# A nanobody against a bacterial reactive intermediate/imine deaminase

The target, a bacterial reactive intermediate/imine deaminase: MPFSPGVLAGSTLYVAGHLGRDPVTSQLAKGGIEGETRQALANIGEVLKAAGMSFRDVTTVTAFITDFKEFDRFNTVYREFFPKDPPARATVQVAALNAGARVELQMIAVKP

The starting nanobody (VHH): QVQLVESGGGVVQPGRSLRLSCAASGFTSSNYIMGWYRQAPGKQRELVASINTNDGDTNYADSVKGRFTISRDNSKNTMYLQMNSLKPEDTAVYYCAKRAFGNRRLRTYWGQGTQVTVSS

Folding the sequences together gives this model.
């Protein structure tokens, strides 16, 4: 791929935008925005773990979705991964995402 | 920096077992993901199994579930793939892979591959 899934600069991890792609098949996870959100967050979780970090270390999230009508459904899954003291977040509706995806997530994490 | 060396491939009859090994060296992080990929002639490389070294969480391709088991030695330098009930469809070059930071970037490091052939 022409980008790194994560870049670790000192104590700061820059997490690339992730789609809800199944790590085995590379296809978008089934189950609409809920399935894609859960898979995207799981994929980011693996990047965090590789850096010795967890979702607790995430300071900033940028969320790209293709349809704001699905915003509440996105949030329902999102809050499973950020149940307390959530990070800063921007959420933006975009015209399209790669592979016809419904959601893409980009993050910054900082290890104390 | 990171070096991955696969071994344990060979020619076996259908229904038999093989155990692949992947020896890893040259890395300093204890946090990483390792996996096995395979590529059959004329096909794309596909993930077979992966293991997260922090929590031991595993993933398997549907085609190998119940037959293949990924595991890791407590030494953390060797990963295994136990392949039971082998089928002709499992014939491929098997590659060990590791996701770890190098030059500050999360990268995937690949072994050279080991051939597995399942035929009479």

The site on the target combines strand residues (Gly6, Val7, Leu8, Leu13) with a helical surface (Glu46, Val47, Lys49, Ala50, Ala51). Loops contribute Ser4, Pro5, Val24, Thr25, Gly52 and Met53. Much of this surface is nonpolar, with Glu46 and Lys49 supplying the charges.

At the start, the binder's CDR3 lies against the strands and reaches the helix, CDR1 and CDR2 meet the helix and its end, and the framework touches target Val24. Numbering is sequential along each chain and follows no antibody scheme. All structures and changes in binding here are computed, not measured. Each variant is made from the running best and compared with it.

## CDR3 along the strands

With Arg104 to Gln, the binder is predicted to hold the target about as tightly as before. Either residue makes a backbone hydrogen bond to the backbone of target Leu8. That bond needs no particular side chain, which probably explains the tolerance. The starting design remains the running best.

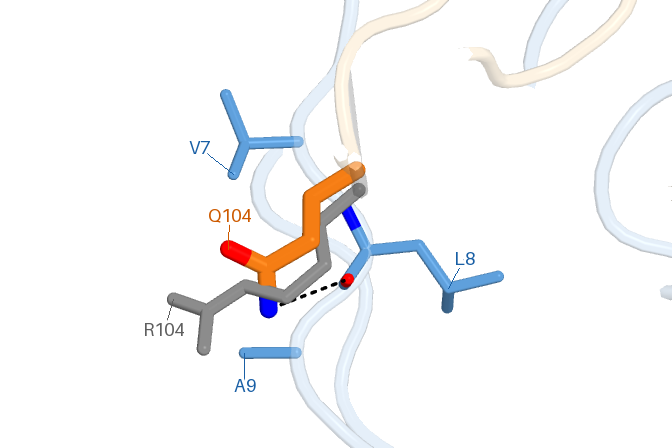
Binder Arg104 to Gln, with the old side chain in gray, the new one in orange, and target Val7, Leu8 and Ala9 in blue. In every panel, a dashed line is a polar contact in that particular model; the discussion ignores those that don't recur across predictions.

Changing Asn103 to Arg leaves the modelled interaction essentially undisturbed. Neither side chain has a lasting contact with the target, so the added charge has no evident partner. Binder Phe101 picks up a contact with target Gly6, but the substitution is not kept.

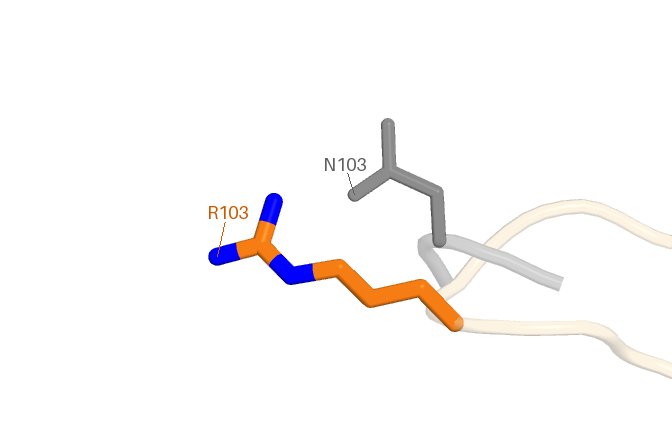
Binder Asn103 to Arg, with no target residue near enough to draw.

As for Phe101 to Leu, predicted binding suffers badly. The phenyl ring bridges target Val7, Leu8 and Leu13 on the strands and Ala50 and Ala51 on the helix, whereas the leucine variant cannot be placed reliably on the target. Leucine is also hydrophobic, so I suspect the ring's size and flat shape matter. Phe101 stays.

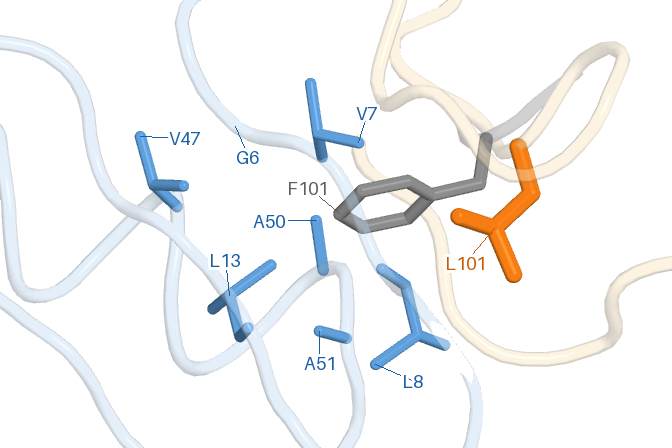
Binder Phe101 to Leu among target Val7, Leu8, Leu13, Ala50 and Ala51.

## CDR1 and CDR3 across the helix and strands

For Asn31 to Gly together with Ile33 to Tyr, the computed effect on binding is neutral. Binder Asn31 rests against target Ala50 and Gly52, and Ile33 against Glu46, but neither replacement holds a steady contact. The binder also loses Asn54's hydrogen bond to the target Lys49 backbone and Phe101's contact with target Val7. The contacts do not explain why these losses cost so little, and the pair is not carried forward.

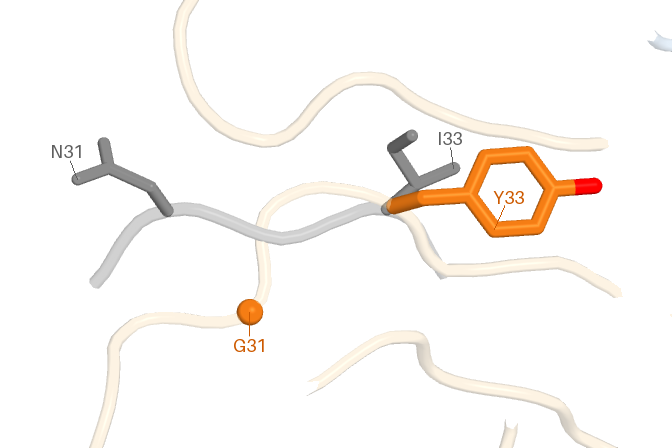
Asn31 to Gly and Ile33 to Tyr, with the old binder laid onto the new pose and no target residue close enough to draw.

The bottom line on Phe101 to Met with Arg105 to Thr is much poorer predicted binding. In the running best, Phe101 covers the target's nonpolar patch and Arg105 lies against target Ser4; the variant has no trustworthy bound arrangement. A flexible methionine may be a poor substitute for the ring, though either substitution could be responsible. Both are dropped.

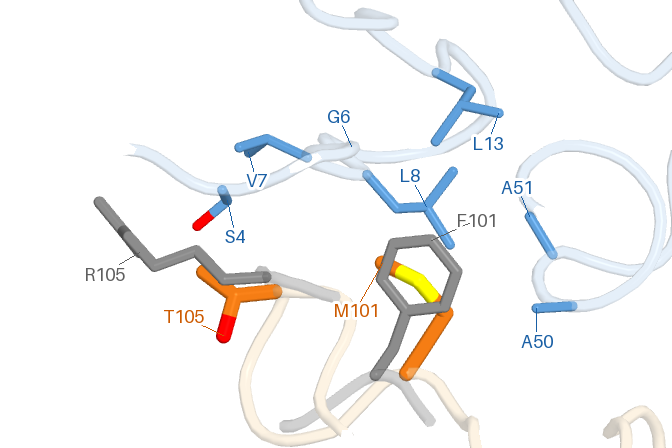
Binder Phe101 to Met and Arg105 to Thr, with target Ser4, Val7, Leu8, Leu13, Ala50 and Ala51.

All told, the variant with Asn31 to Val and Leu106 to His is expected to bind far more weakly. Binder Leu106 normally nestles against target Pro5, Gly6 and Val47 and makes a main-chain hydrogen bond with Gly6. The variant cannot be positioned with confidence and is set aside. A polar imidazole plausibly suits this spot badly, but its effect is entangled with the change at 31.

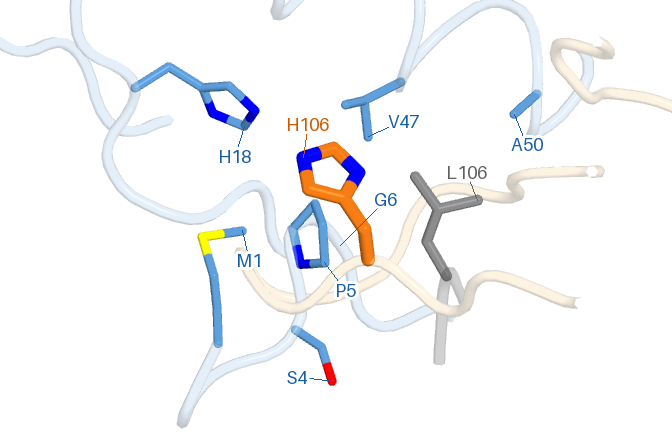
Binder Leu106 to His, with the variant laid onto the earlier design's pose near target Pro5, Gly6, Val47 and Ala50.

With Leu106 to Gln alone, the binder is predicted to bind much less tightly. Again no convincing complex emerges, and this time the loss belongs to position 106. Glutamine is roughly leucine's size, so the likely problem is burying an amide against target Pro5 and Val47 without good hydrogen-bond partners. Leu106 is retained.

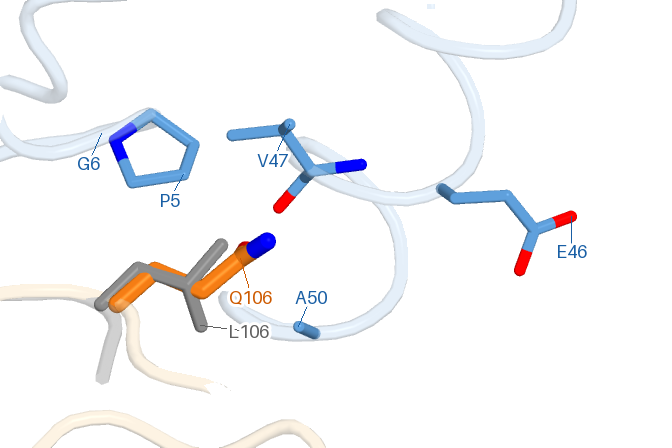
Binder Leu106 to Gln beside target Pro5, Gly6, Glu46, Val47 and Ala50.

## CDR2 and the flank of CDR3

Owing to Asn52 to Ser and Arg104 to Gly, the modelled interaction is greatly reinforced, and this variant becomes the running best. Binder Asn52 hydrogen-bonds to target Glu46 and leans on Lys49, while serine only grazes Lys49. Gly104 preserves the backbone bond to target Leu8. Elsewhere, binder Phe101 gains target Gly6, and Asn54 loses its bond to the Lys49 backbone.

These contacts hardly account for so large a gain. Smaller side chains and glycine's backbone freedom may let the loops settle better, but neither substitution can be credited separately.

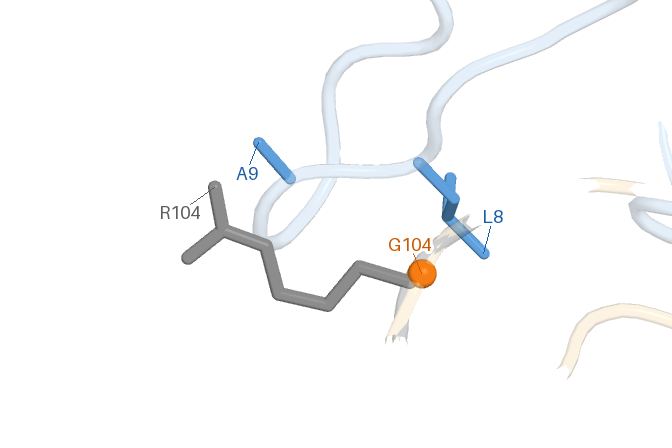
Binder Arg104 to Gly beside target Leu8 and Ala9.

In the case of Asp57 to Tyr, predicted binding suffers. In the new running best, binder Asp57 forms a salt bridge with target Lys49, which tyrosine merely brushes. Losing the charge pair is the natural explanation, since the bulkier ring finds little packing in exchange. Asp57 stays.

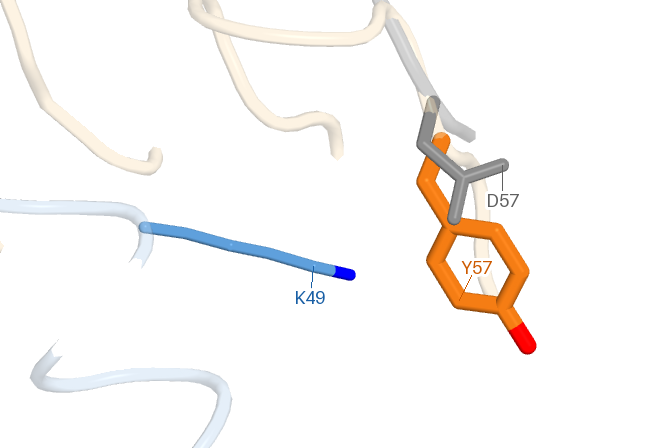
Binder Asp57 to Tyr next to target Lys49.

For Arg107 to Tyr, the call on predicted binding is favorable. Neither residue makes steady contact with the target, although neighboring Leu106 now reaches target Ala50. The benefit may therefore be indirect, perhaps through the way CDR3 is held. Tyr107 joins Ser52 and Gly104 in the running best.

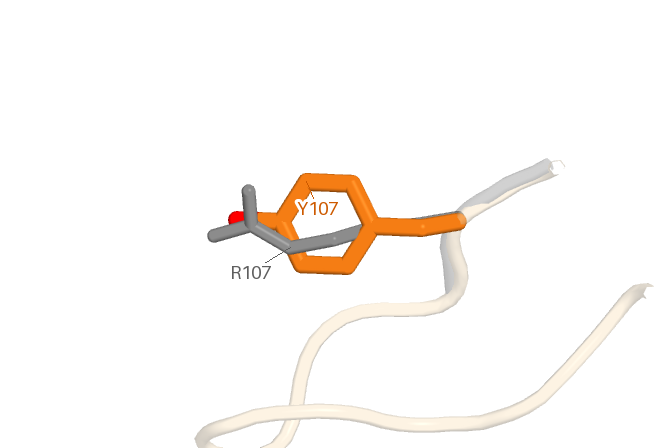
Binder Arg107 to Tyr, with no target residue within drawing distance.

The upshot of Arg105 to Tyr is much poorer computed binding. The side chain trades target Ser4 for Val7, while binder Leu106 gains target Pro5 and loses Ala50. My reading is that the ring shifts this stretch of CDR3 unfavorably, though the lost charge could also matter. Arg105 is kept.

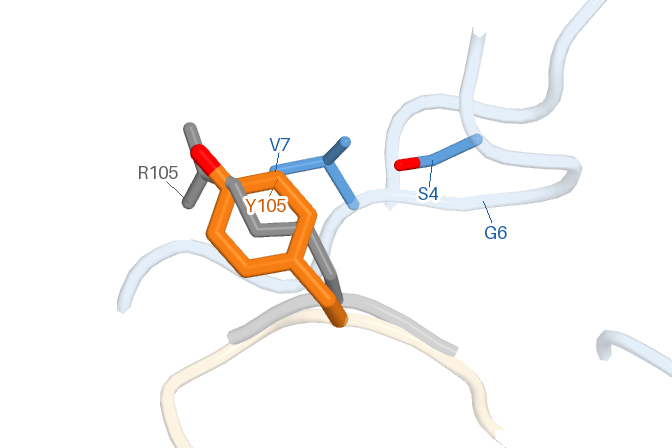
Binder Arg105 to Tyr with target Ser4, Gly6 and Val7.

## The helix face and the adjoining nonpolar patch

Overall, the Ile33 to Val variant is predicted to bind much as the running best does. Binder Ile33 now lies against target Glu46, Lys49 and Ala50. Valine, one carbon smaller, gives up Glu46 but keeps the others, and binder Ser52 closes onto Lys49. That packing seems sufficient, but the running best is unchanged.

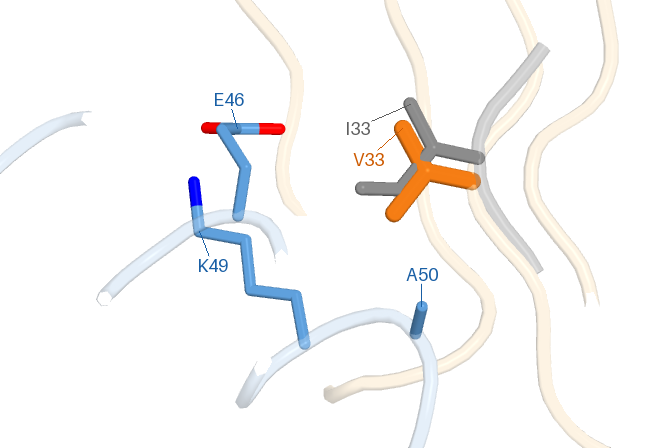
Binder Ile33 to Val against target Glu46, Lys49 and Ala50.

With Arg99 to Lys, the binder appears in the model to bind about as tightly. Arginine only skims target Pro5, Glu46, Val47 and Ala50, and lysine makes similarly light contact with Glu46 and Ala50. Both put a positive charge near the target's glutamate, which may be why they are interchangeable. Arg99 remains.

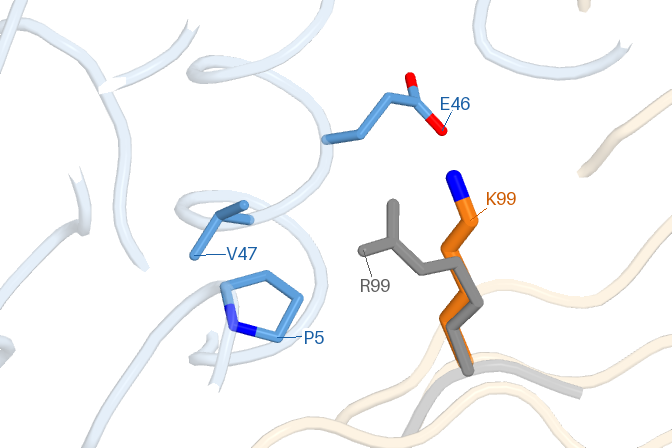
Binder Arg99 to Lys near target Pro5, Glu46 and Val47.

Through Ile33 to Asn and Phe101 to Trp, the predicted interaction is severely undermined. Both original side chains lie against the target helix, and the variant finds no dependable placement. Tryptophan may be too large for the space between helix and strands, or asparagine too polar to replace isoleucine's packing. The pair cannot distinguish these possibilities, and neither is kept.

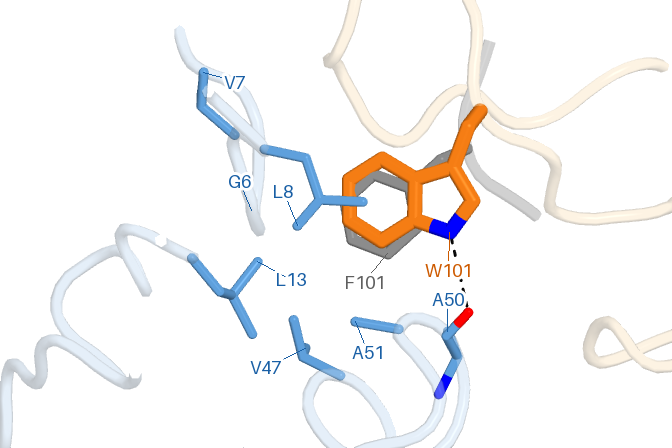
Binder Phe101 to Trp among target Val7, Leu8, Leu13, Ala50 and Ala51.

Turning to Asn31 to Met with Arg99 to Asn, computed binding suffers greatly. Position 31 loses target Ala51 and Gly52, and position 99 loses its glancing contacts. Binder Ile33 also leaves target Lys49, and Asn54 no longer bonds to the backbone of target Met53. Binder Leu47 replaces Tyr37 against target Val24, and Asp55 gains a salt bridge to Lys49. Such scattered changes suggest that the whole binder shifts, and the variant is discarded.

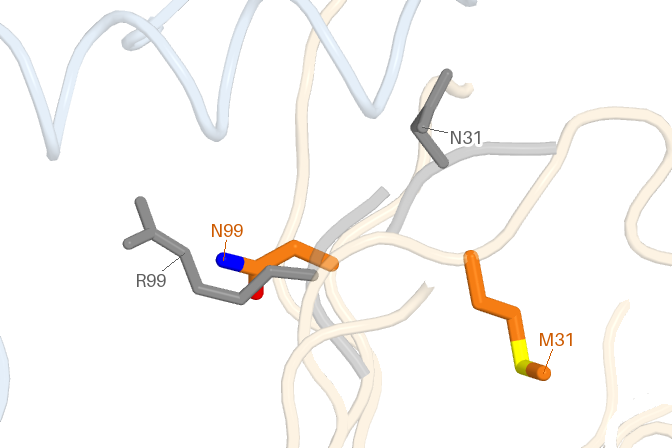
Asn31 to Met and Arg99 to Asn, with the old binder laid onto the new pose and no target residue near enough to show.

On Phe101 to Gly with Leu106 to Met, the prediction is strongly unfavorable. Glycine removes the ring that spans strands and helix, while methionine replaces the branched side chain against target Val47 and Ala50. No reliable binding mode remains. Losing the ring could well be enough, so this says little about methionine at 106. Neither substitution goes forward.

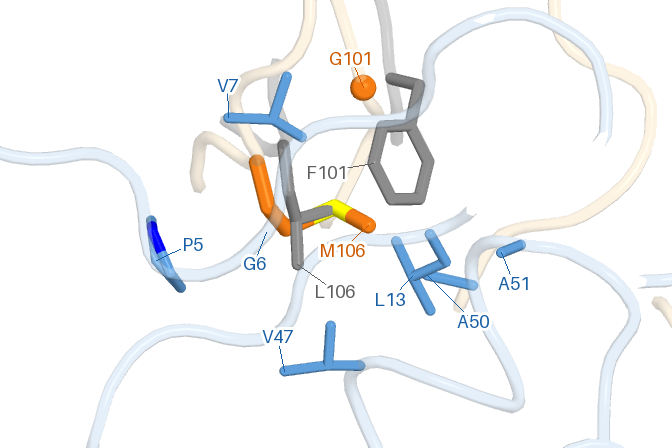
Binder Phe101 to Gly and Leu106 to Met, with the variant laid onto the earlier design's pose near target Pro5, Val7, Leu13, Val47 and Ala50.

The verdict on Phe101 to Leu, now made in the current running best, is far poorer predicted binding. This time there is a complex to inspect: leucine reaches target Leu8 and Ala51 but misses Val7, Leu13 and Ala50. Binder Asn54 also loses its bond to target Met53, and Leu106 its contact with Ala50. This supports the idea that leucine underfills the patch, and Phe101 stays.

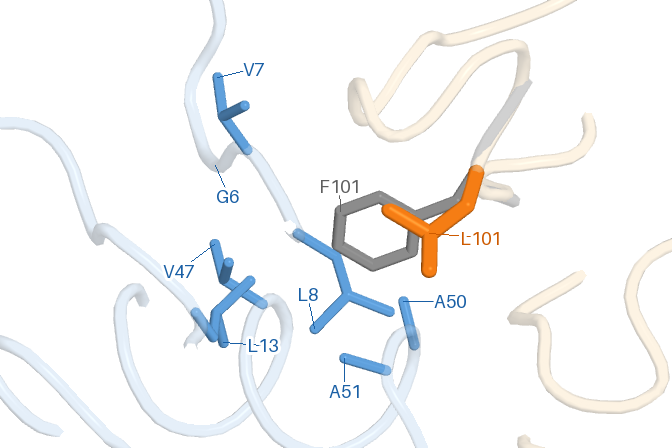
Binder Phe101 to Leu with target Gly6, Val7, Leu8, Leu13, Val47, Ala50 and Ala51.

## The helix and the loop beyond it

All told, the Asn54 to Leu variant is expected to bind more weakly. Leucine still sits against target Lys49 and Gly52, but the hydrogen bond to the Met53 backbone is gone, as one might expect on replacing an amide with hydrocarbon. Binder Asn31, Ile33 and Leu106 lose target Ala51, Lys49 and Ala50, respectively. A new salt bridge from binder Asp55 to Lys49 apparently cannot compensate, so Asn54 is retained.

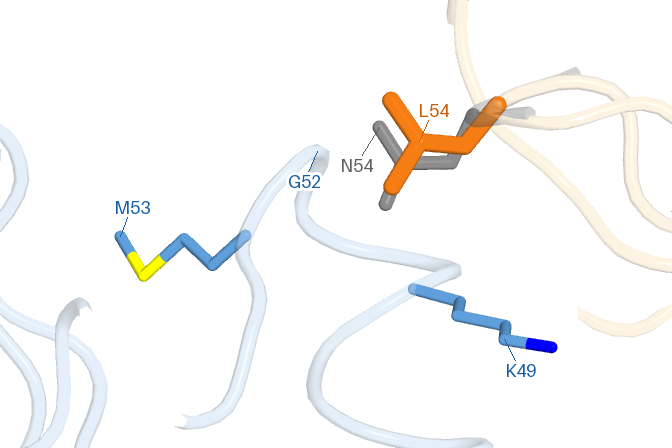
Binder Asn54 to Leu beside target Lys49, Gly52 and Met53.

With Tyr32 to Thr and Arg99 to Tyr, the binder is predicted to bind far less tightly. Locally little changes: position 32 still grazes target Ala50, and Tyr99 keeps arginine's light contacts except for Glu46. Farther off, binder Asn31 loses target Ala51, Ile33 loses Lys49, and Leu47 takes over from Tyr37 at target Val24. Removing the charge at 99 may unsettle the binder, but the change at 32 could also be responsible. The running best stands.

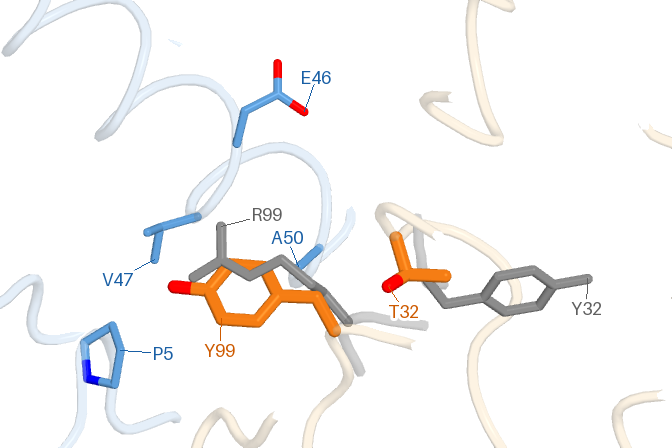
Binder Arg99 to Tyr and Tyr32 to Thr, with target Pro5, Glu46, Val47 and Ala50.

## The whole interface

The best design overall carries Asn52 to Ser, Arg104 to Gly and Arg107 to Tyr. It is predicted to bind far better than the starting nanobody, although confidence in its modelled interface is only moderate.

Its sequence: QVQLVESGGGVVQPGRSLRLSCAASGFTSSNYIMGWYRQAPGKQRELVASISTNDGDTNYADSVKGRFTISRDNSKNTMYLQMNSLKPEDTAVYYCAKRAFGNGRLYTYWGQGTQVTVSS

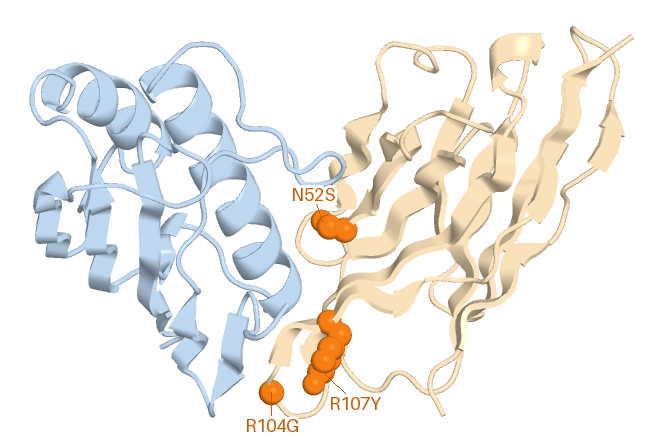
The final complex, with the target in pale blue, the binder in pale orange and the side chains that differ from the start as orange spheres.

The predictions favor a binder with a well-fitted hydrophobic center in CDR3: phenylalanine at 101 to span the target's strands and helix, and leucine at 106 against target Val47 and Ala50. Beside these, binder positions 104 and 106 make backbone hydrogen bonds to target Leu8 and Gly6. At the rim, the predictions favor polar partners, with Asn54 for the backbone of target Met53 and Asp57 near target Lys49. Binder Asn31 covers the end of the helix, and framework Tyr37 and Gln44 meet target Val24 and Thr25, though no variant isolates their contributions.

Serine at 52 and glycine at 104 are favored as a pair, as is tyrosine at 107 despite its lack of steady contact. Isoleucine or valine serves at 33, and arginine or lysine at 99. Removing the charge at 99 looks risky, although it is only tried alongside other substitutions. The predictions argue most directly against a smaller aliphatic side chain at 101, a polar one at 106, leucine at 54, and tyrosine at 57 or 105.